The target is a Trm112 family protein from the TACK group.

Target sequence: MKYRDLDVLVCPDCKNFPLKVWVIEKERGAGKTFAGRCEKYCAFYGLSNNLAEIDISTCEECQTYEINVGLLLCEECKRWYPILEGIPILFKAVQRNIKVEREFLRKYGDKLPKEVKVEE

Starting nanobody, numbered sequentially along the chain: QVQLVESGGGLVQAGGSLRLSCAASGRTSRISTVGWFRQAPGKEREFVAAINLSGGSTYYADSVKGRFTISRDNAKNTVYLQMNSLKPEDTAVYYCAARLAWDPTDDPILYLYWGQGTQVTVSS

Structure prediction before any mutation:
């Protein structure tokens, strides 16, 4: 998953934008890649406005990151969604796989912040 | 627009203590995470500690765990680094940095705002 993907992702339950990301594991590729700025949300810096003021070279650096493990949070409905093996698992509440969520919390729960209230 | 100013650096004997302060001004309500980094001459800037301002969760580099404590006073818009049991290897310029995204990181490029730094020198 790229930081840039947060510029197009909405909460599957309430459609709120943007989703916040908490990165647990990431990798950085070699060299910079060409990239434009995000349109609505820069997840790299956590910015929702003044995106035109971001140096374009930062956006090229941003594209070198790959998020492998983490958590997406909707601030409106407080739903969370795991990122596993670089894939965000964006299921609505009625379609959740409770076993996947329990395994995620069992394996990575120690790395989540106390201020993030992860509810079953 | 956020401005960060470090203070509290100086010369101290090995085994001694110092407390660094990072005072934030400007649009400080947008800051989610504050980190401390340090840079010794001829070395890369390295992560020291970070704190998430909403919940107070703290994170430390292995080299400083048990010796350094990061804390905050949100009313004063100030973050502190209490450095105990100082070693000559802790000699560096110490920088505070602010991140608007809520997750901490040891990667300095993800911190948008930086202070000018404060020198810490630990003599043997």
């Amino acid at each position: 998953m790229k930081y840039r993907d947060l510029d197009v992702l909405v909460c599957p339950d309430c459609k709120n934008f943007p989703l916040k990301v908490w990165v647990i594991e990431k990798e950085r590729g070699a060299g910079k890649t060409f990239a434009g700025r995000c349109e609505k949300y820069c997840a790299f810096y956590g910015l929702s406005n003044n995106l035109a003021e971001i140096d374009i070279s930062t956006c090229e650096e941003c594209q070198t990151y790959e998020i492998n493990v983490g958590l997406l949070l909707c601030e409106e409905c407080k739903r969370w969604y795991p990122i596993l093996e670089g894939i965000p698992i964006l299921f609505k509440a009625v379609q959740r796989n409770i076993k996947v969520e329990r395994e995620f919390l069992r394996k990575y729960g120690d790395k989540l912040p106390k201020e993030v209230k992860v509810e079953e | 627009q956020v401005q960060l100013v470090e203070s509290g650096g100086g010369l101290v004997q090995a085994g001694g203590s110092l407390r660094l302060s990072c005072a934030a001004s400007g649009r400080t309500s947008r800051i989610s995470t504050v980190g401390w980094f340090r840079q010794a001459p001829g070395k890369e800037r390295e992560f020291v500690a970070a704190i998430n301002l909403s919940g107070g969760s703290t994170y430390y580099a292995d080299s400083v765990k048990g010796r350094f404590t990061i804390s905050r006073d949100n009313a004063k818009n100030t973050v502190y680094l209490q450095m105990n049991s100082l070693k000559p290897e802790d000699t560096a310029v110490y920088y505070c940095a602010a991140r608007l995204a809520w997750d901490p990181t040891d990667d300095p490029i993800l911190y948008l705002y930086w202070g000018q730094g404060t020198q810490v020198t630990v003599s043997s």

All structures and outcomes here were predicted by a computer model of the interface, and none was measured.

## Round 1: D103Y

The replacement D103Y, in the binder's CDR3 loop, was predicted to destabilize the complex severely compared with its parent, the starting design. Asp103 had rested against the target's Trp22 and hydrogen bonded to the backbone of target Val23. With tyrosine, the binder could not be placed reliably, perhaps because a bulky ring cannot stand in for a short carboxylate. The parent was kept.

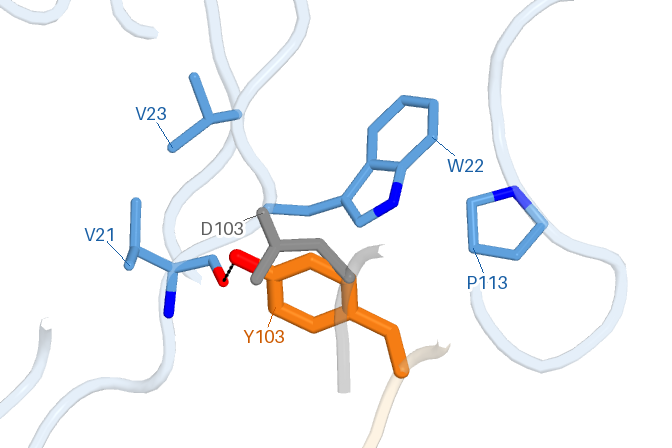
D103Y near target Val21, Trp22, Val23 and Pro113, with the old side chain in gray, the new one in orange and the target's residues in blue. These views use one predicted model apiece and draw its polar contacts as dashes; a bond that most other predictions lack is treated as absent in the text.

## Round 2: D103E

D103E scored below the parent and was dropped. Glutamate kept the charge, the Trp22 contact and the bond to the target's Val23 backbone. It also packed against Val23 and hydrogen bonded to target Tyr3. These contacts do not explain the decline, though a longer, more flexible side chain may cost more to hold in place.

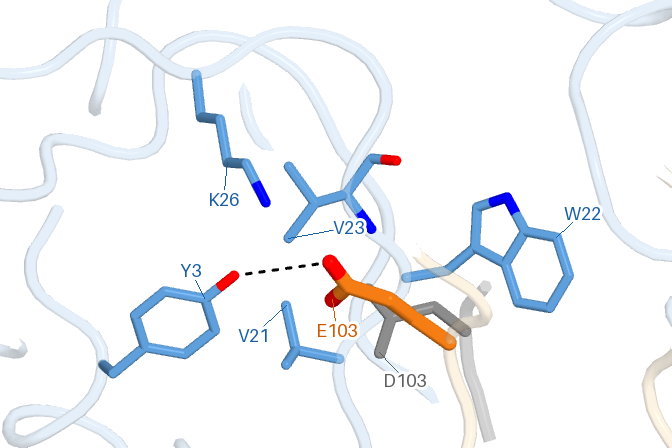
D103E beside target Tyr3, Val21, Trp22, Val23 and Lys26.

## Round 3: D103N/L110R

With D103N/L110R, computed binding went down sharply, and neither replacement was kept. The pair removed the charge of Asp103 and put a positive one at CDR3 position 110, where leucine had lain against the target's Phe44 and Tyr65. The model found no dependable binding arrangement, and this round alone could not separate the two effects.

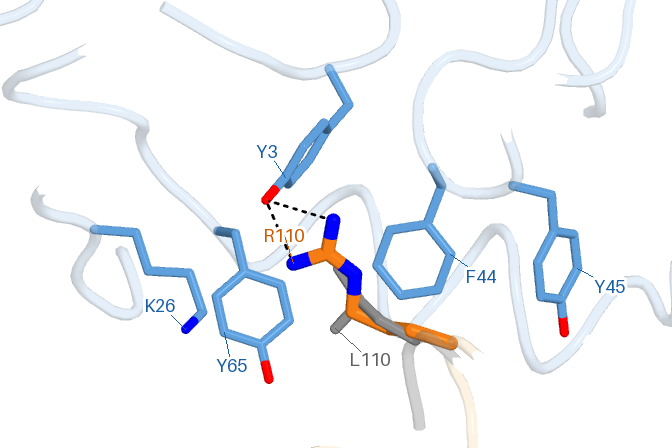
The L110R replacement among target Tyr3, Lys26, Phe44, Tyr45 and Tyr65.

## Round 4: D103N

D103N alone decreased predicted affinity, so the parent stayed. Asn103 still touched target Trp22 but lost the hydrogen bond to the Val23 backbone. Since asparagine is about the size of aspartate, the carboxylate itself probably matters. The loss was smaller than in round 3, suggesting that Arg110 had added to the damage there.

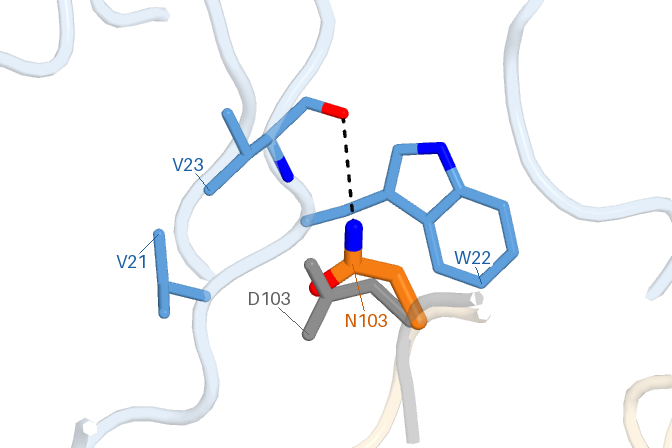
D103N next to target Val21, Trp22 and Val23.

## Round 5: L110E

L110E was predicted to stabilize the complex, and the variant became the new parent. Glu110 gave up leucine's contact with target Tyr65, stayed against Phe44 and formed a salt bridge with target Lys26. That charge pairing may have outweighed the hydrogen bonds lost elsewhere, from binder Asp103 to target Val23 and from binder Thr105 to Lys26. The nearby lysine could also be why arginine seemed a poor fit.

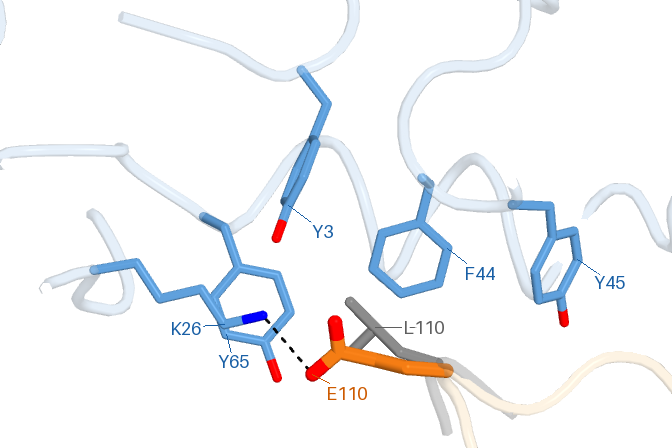
L110E with target Tyr3, Lys26, Phe44, Tyr45 and Tyr65.

## Round 6: A101L

Computed binding went down with A101L, and it was not carried forward. Ala101, in CDR3, had nestled against target Tyr45, with a hydrogen bond joining their backbones. Leucine lost that bond and only grazed the target from Ala43 to Gly46, so a small side chain seems necessary for the backbones to meet. Elsewhere, binder Asp107 gained a salt bridge with target Arg28, but binder Asn52 and Trp102 lost contact with target Trp22 and Leu71, respectively.

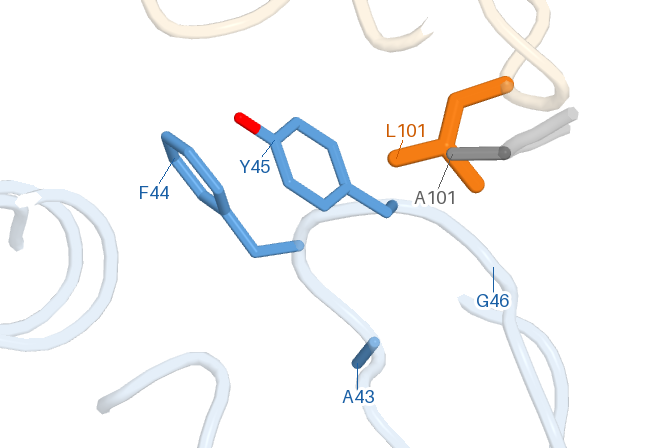
A101L alongside target Ala43, Phe44, Tyr45 and Gly46.

## Round 7: I109P

I109P scored far below the parent and was discarded. Ile109, in CDR3, had touched target Glu61 and hydrogen bonded through its backbone to target Tyr45. The variant gave no trustworthy pose. Proline lacks a backbone NH and restricts how a loop bends, and either property could have upset this stretch.

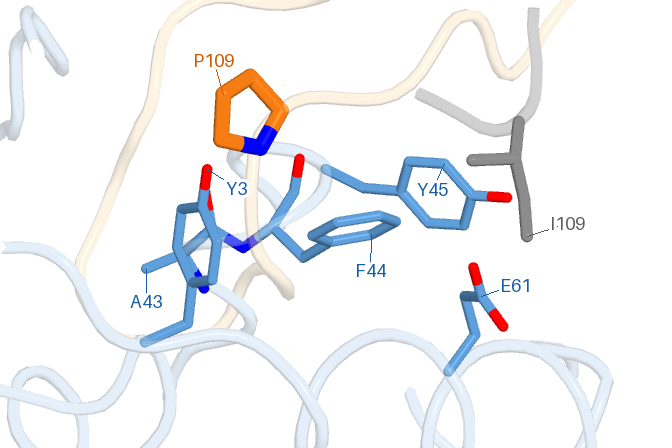
I109P laid onto the parent's pose, with target Tyr3, Ala43, Phe44, Tyr45 and Glu61.

## Round 8: L100Y

L100Y was predicted to be very damaging, and leucine stayed. In the parent, this CDR3 residue only brushed the target's Tyr45, Gly46 and Leu47. Tyrosine packed against Gly46 and Leu47, while binder Gly55 lost its backbone hydrogen bond to target Lys114. The larger ring may have shifted the binder, but the contacts do not account for so large a drop.

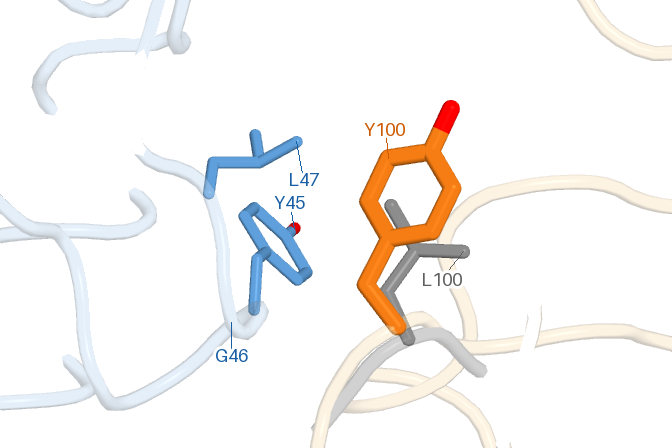
L100Y beside target Tyr45, Gly46 and Leu47.

## Round 9: G55R

G55R, in CDR2, was predicted to be tolerated, scoring about level with the parent. Gly55's bond to target Lys114 gave way to arginine contacts with target Trp22 and Asp110, plus hydrogen bonds to the backbones of target Asp110 and Leu112. Binder Trp102 meanwhile lost a hydrogen bond to target Glu115. Gains and losses apparently cancelled, and the parent was retained.

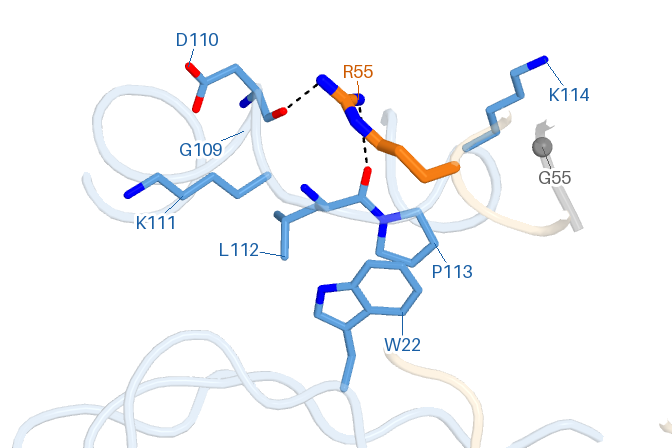
G55R near target Trp22 and the stretch from Gly109 to Lys114.

## Round 10: S54R/D103E

Predicted affinity decreased steeply with S54R/D103E, and both were left behind. In CDR2, Ser54 had scarcely reached target Glu115, whereas arginine lay against it and formed a salt bridge with target Glu75. Glu103 kept aspartate's contacts with target Trp22 and Val23.

However, binder Asn52 came away from Trp22, and the hydrogen bonds from binder Gly55 and Trp102 to target Lys114 and Glu115 disappeared. D103E had already scored poorly in the starting design, but its share of this loss is unknown.

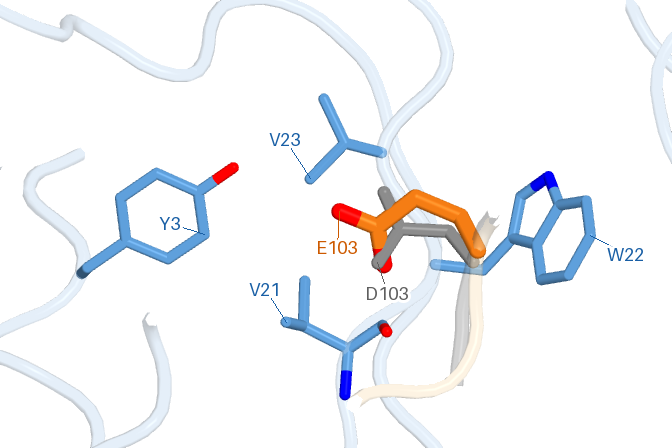
The D103E replacement with target Tyr3, Val21, Trp22 and Val23.

## Round 11: P104L/I109L

The CDR3 pair P104L/I109L was predicted to destabilize the complex and was set aside. Leu104 touched target Trp22 as proline had. Leu109 preserved isoleucine's contacts with target Tyr45 and Glu61 and added Phe44. In CDR2, Ser57 gained contact with Trp22 and took over from Gly55 in bonding to target Lys114. Nothing here clearly explains the decline, although losing proline may have loosened the loop.

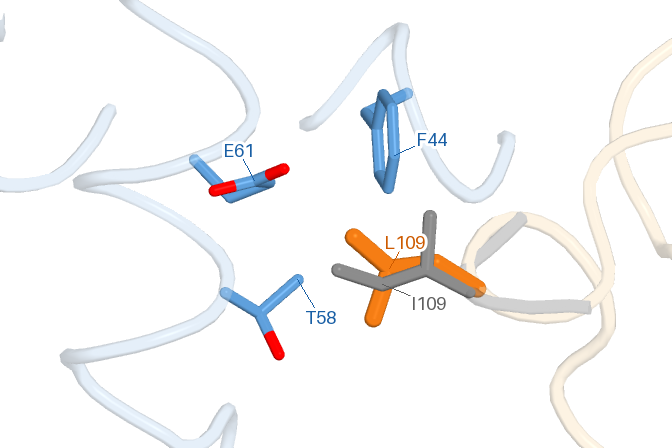
The I109L replacement near target Phe44, Thr58 and Glu61.

## Round 12: W102K/Y111V

W102K/Y111V sent computed binding far down, leaving the parent in place. Trp102 of CDR3 had sat in a largely hydrophobic pocket lined by the target's Lys20, Val21, Trp22, Leu71, Leu73, Pro113 and Val116, and had hydrogen bonded to Glu115. Binder Tyr111 had only skimmed target Tyr45. No reliable complex emerged for the variant. Exchanging the enclosed aromatic ring for a charged lysine is the likelier cause, though it was not tested alone.

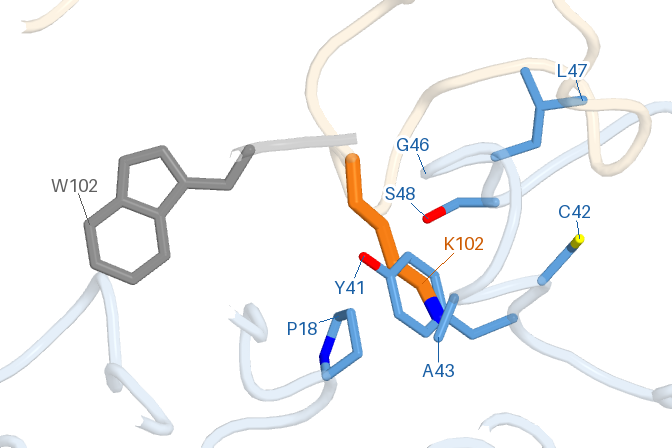
W102K laid onto the parent's pose, with target residues including Pro18, Tyr41, Ala43 and Leu47.

## Round 13: P104A

P104A scored below the parent, so proline remained. Its ring had leaned on target Trp22, while alanine made no consistent contact with the target. Proline probably supplies both a packing surface and a stiff backbone, which would also fit round 11, where leucine kept the contact in a variant that still scored lower.

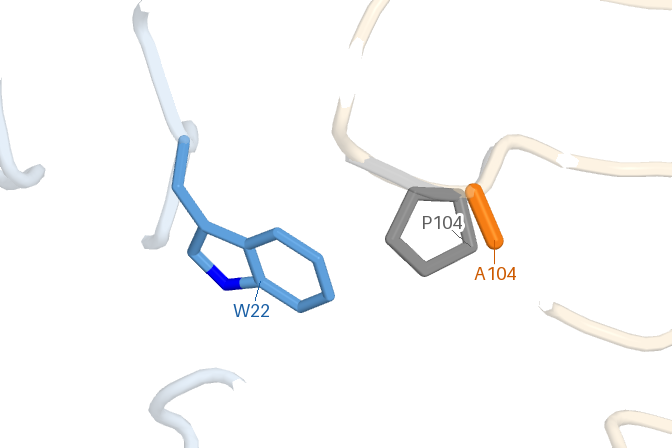
P104A next to target Trp22.

## Round 14: N52L

Predicted affinity increased with N52L, which joined L110E in the new parent. Asn52 of CDR2 had touched only Trp22 on the target, and leucine extended that contact to Pro113 and Glu115. A nonpolar side chain plausibly suits the tryptophan and proline rings better than an amide does. The gain came despite a lost hydrogen bond between binder Asp107 and target Tyr65.

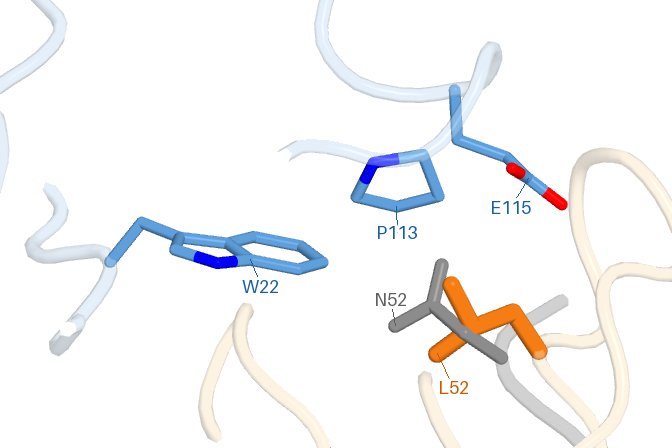
N52L among target Trp22, Pro113 and Glu115.

## Round 15: I109N/E110L

I109N/E110L was predicted to be advantageous and became the parent, undoing the replacement from round 5. Asn109 traded isoleucine's backbone bond to target Tyr45 for hydrogen bonds to target Glu61 and Tyr65, both natural partners for an amide. Leu110 gave up the Lys26 salt bridge and settled against the target's aromatic Tyr3, Phe44 and Tyr65.

Hydrogen bonds also returned from binder Asp103, Thr105 and Asp107 to target Val23, Lys26 and Tyr65, respectively. Neither replacement can take the credit alone. Since glutamate had outscored leucine earlier, the preference at 110 may depend on its neighbors, or Asn109 may have more than covered the cost.

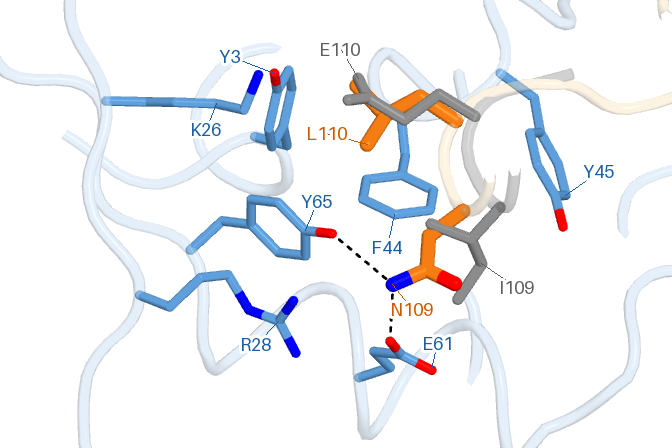
I109N/E110L with target residues including Tyr3, Lys26, Phe44, Glu61 and Tyr65.

## Round 16: N109G

N109G lowered computed binding and was not adopted. Glycine lost the hydrogen bonds to target Glu61 and Tyr65 and made only glancing contact. Binder Leu52 picked up contact with target Trp22, but binder Asp107 ended up near Glu61, another negative charge. This supports a useful role for the Asn109 side chain, although glycine's flexibility could also have contributed.

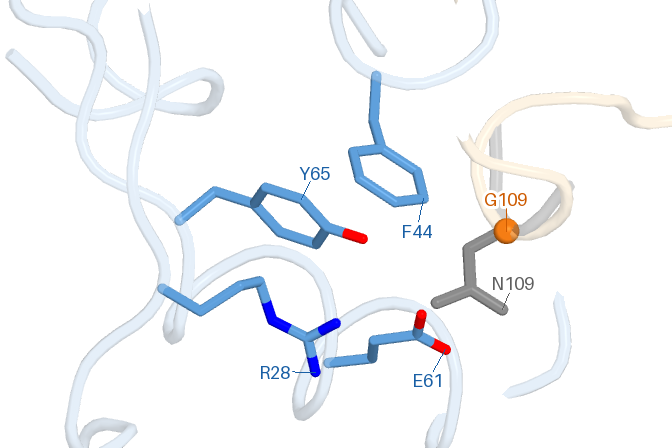
N109G near target Arg28, Phe44, Glu61 and Tyr65.

## Round 17: S57R/L100E

S57R/L100E was predicted to destabilize the complex greatly, and the parent stood. Ser57 in CDR2 had hydrogen bonded to target Glu115 through both backbone and side chain, and Leu100 in CDR3 had rested on target Leu47. The variant's position on the target was too uncertain to interpret. Arginine may have crowded a close polar fit, glutamate may have suited the nonpolar contact poorly, or both.

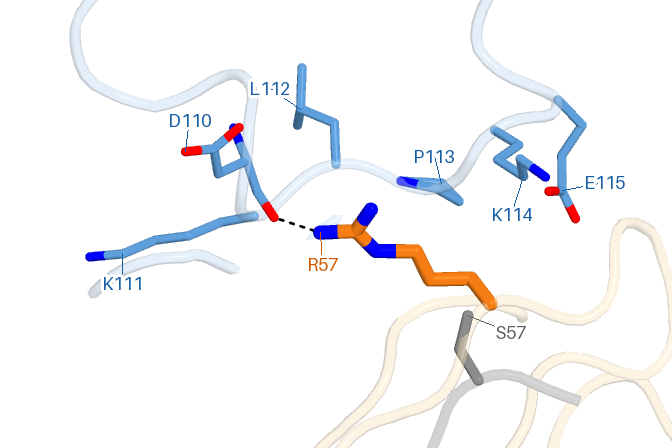
The S57R replacement beside the target stretch from Asp110 to Glu115.

## What this target wants from a binder

The best design came from round 15 and scored far above the start. It differed only by N52L/I109N, since position 110 had returned to leucine.

Final sequence: QVQLVESGGGLVQAGGSLRLSCAASGRTSRISTVGWFRQAPGKEREFVAAILLSGGSTYYADSVKGRFTISRDNAKNTVYLQMNSLKPEDTAVYYCAARLAWDPTDDPNLYLYWGQGTQVTVSS

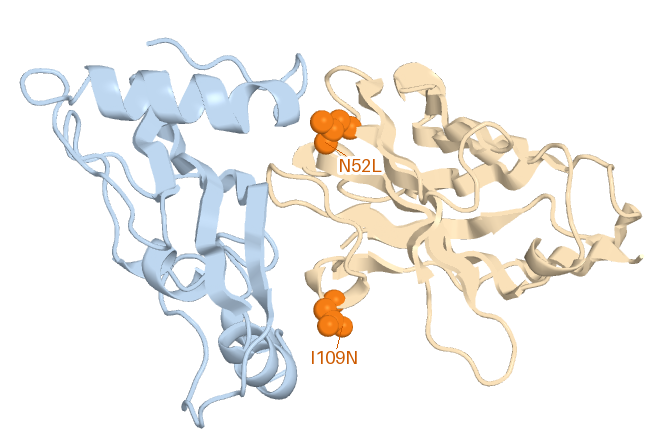
The final complex, with the target in pale blue, the binder in pale orange and the N52L and I109N side chains as orange spheres.

The predictions favor an interface carried by CDR3. Binder Trp102 fills the hydrophobic pocket around target Trp22, Leu71 and Leu73, followed by a short carboxylate at 103 and a proline at 104. Along the target's Phe44 to Leu47 loop, they favor leucine at binder position 100 and a small alanine at 101, which lets the backbones pair. Binder Arg99, Thr105, Asp107 and Leu112 also made modelled contacts but were never varied.

At binder position 109, the predictions favor an amide that can bond to target Glu61 and Tyr65, paired with leucine at 110 against the aromatic patch. Glutamate at 110, reaching target Lys26, was favored in the starting design. In CDR2, they favor a nonpolar leucine at 52, with the small Gly55, Gly56 and Ser57 hydrogen bonding to the target's Lys114 and Glu115 loop.

The predictions argue against extra bulk at 100, 101 or 103, a neutral amide at 103, and proline or glycine at 109. Charges at 100 and 102 and arginine at 54, 57 or 110 also look risky, though they appeared only in paired replacements. Added contacts were often not enough to raise predicted affinity, so each replacement is best judged by what happens across the whole interface.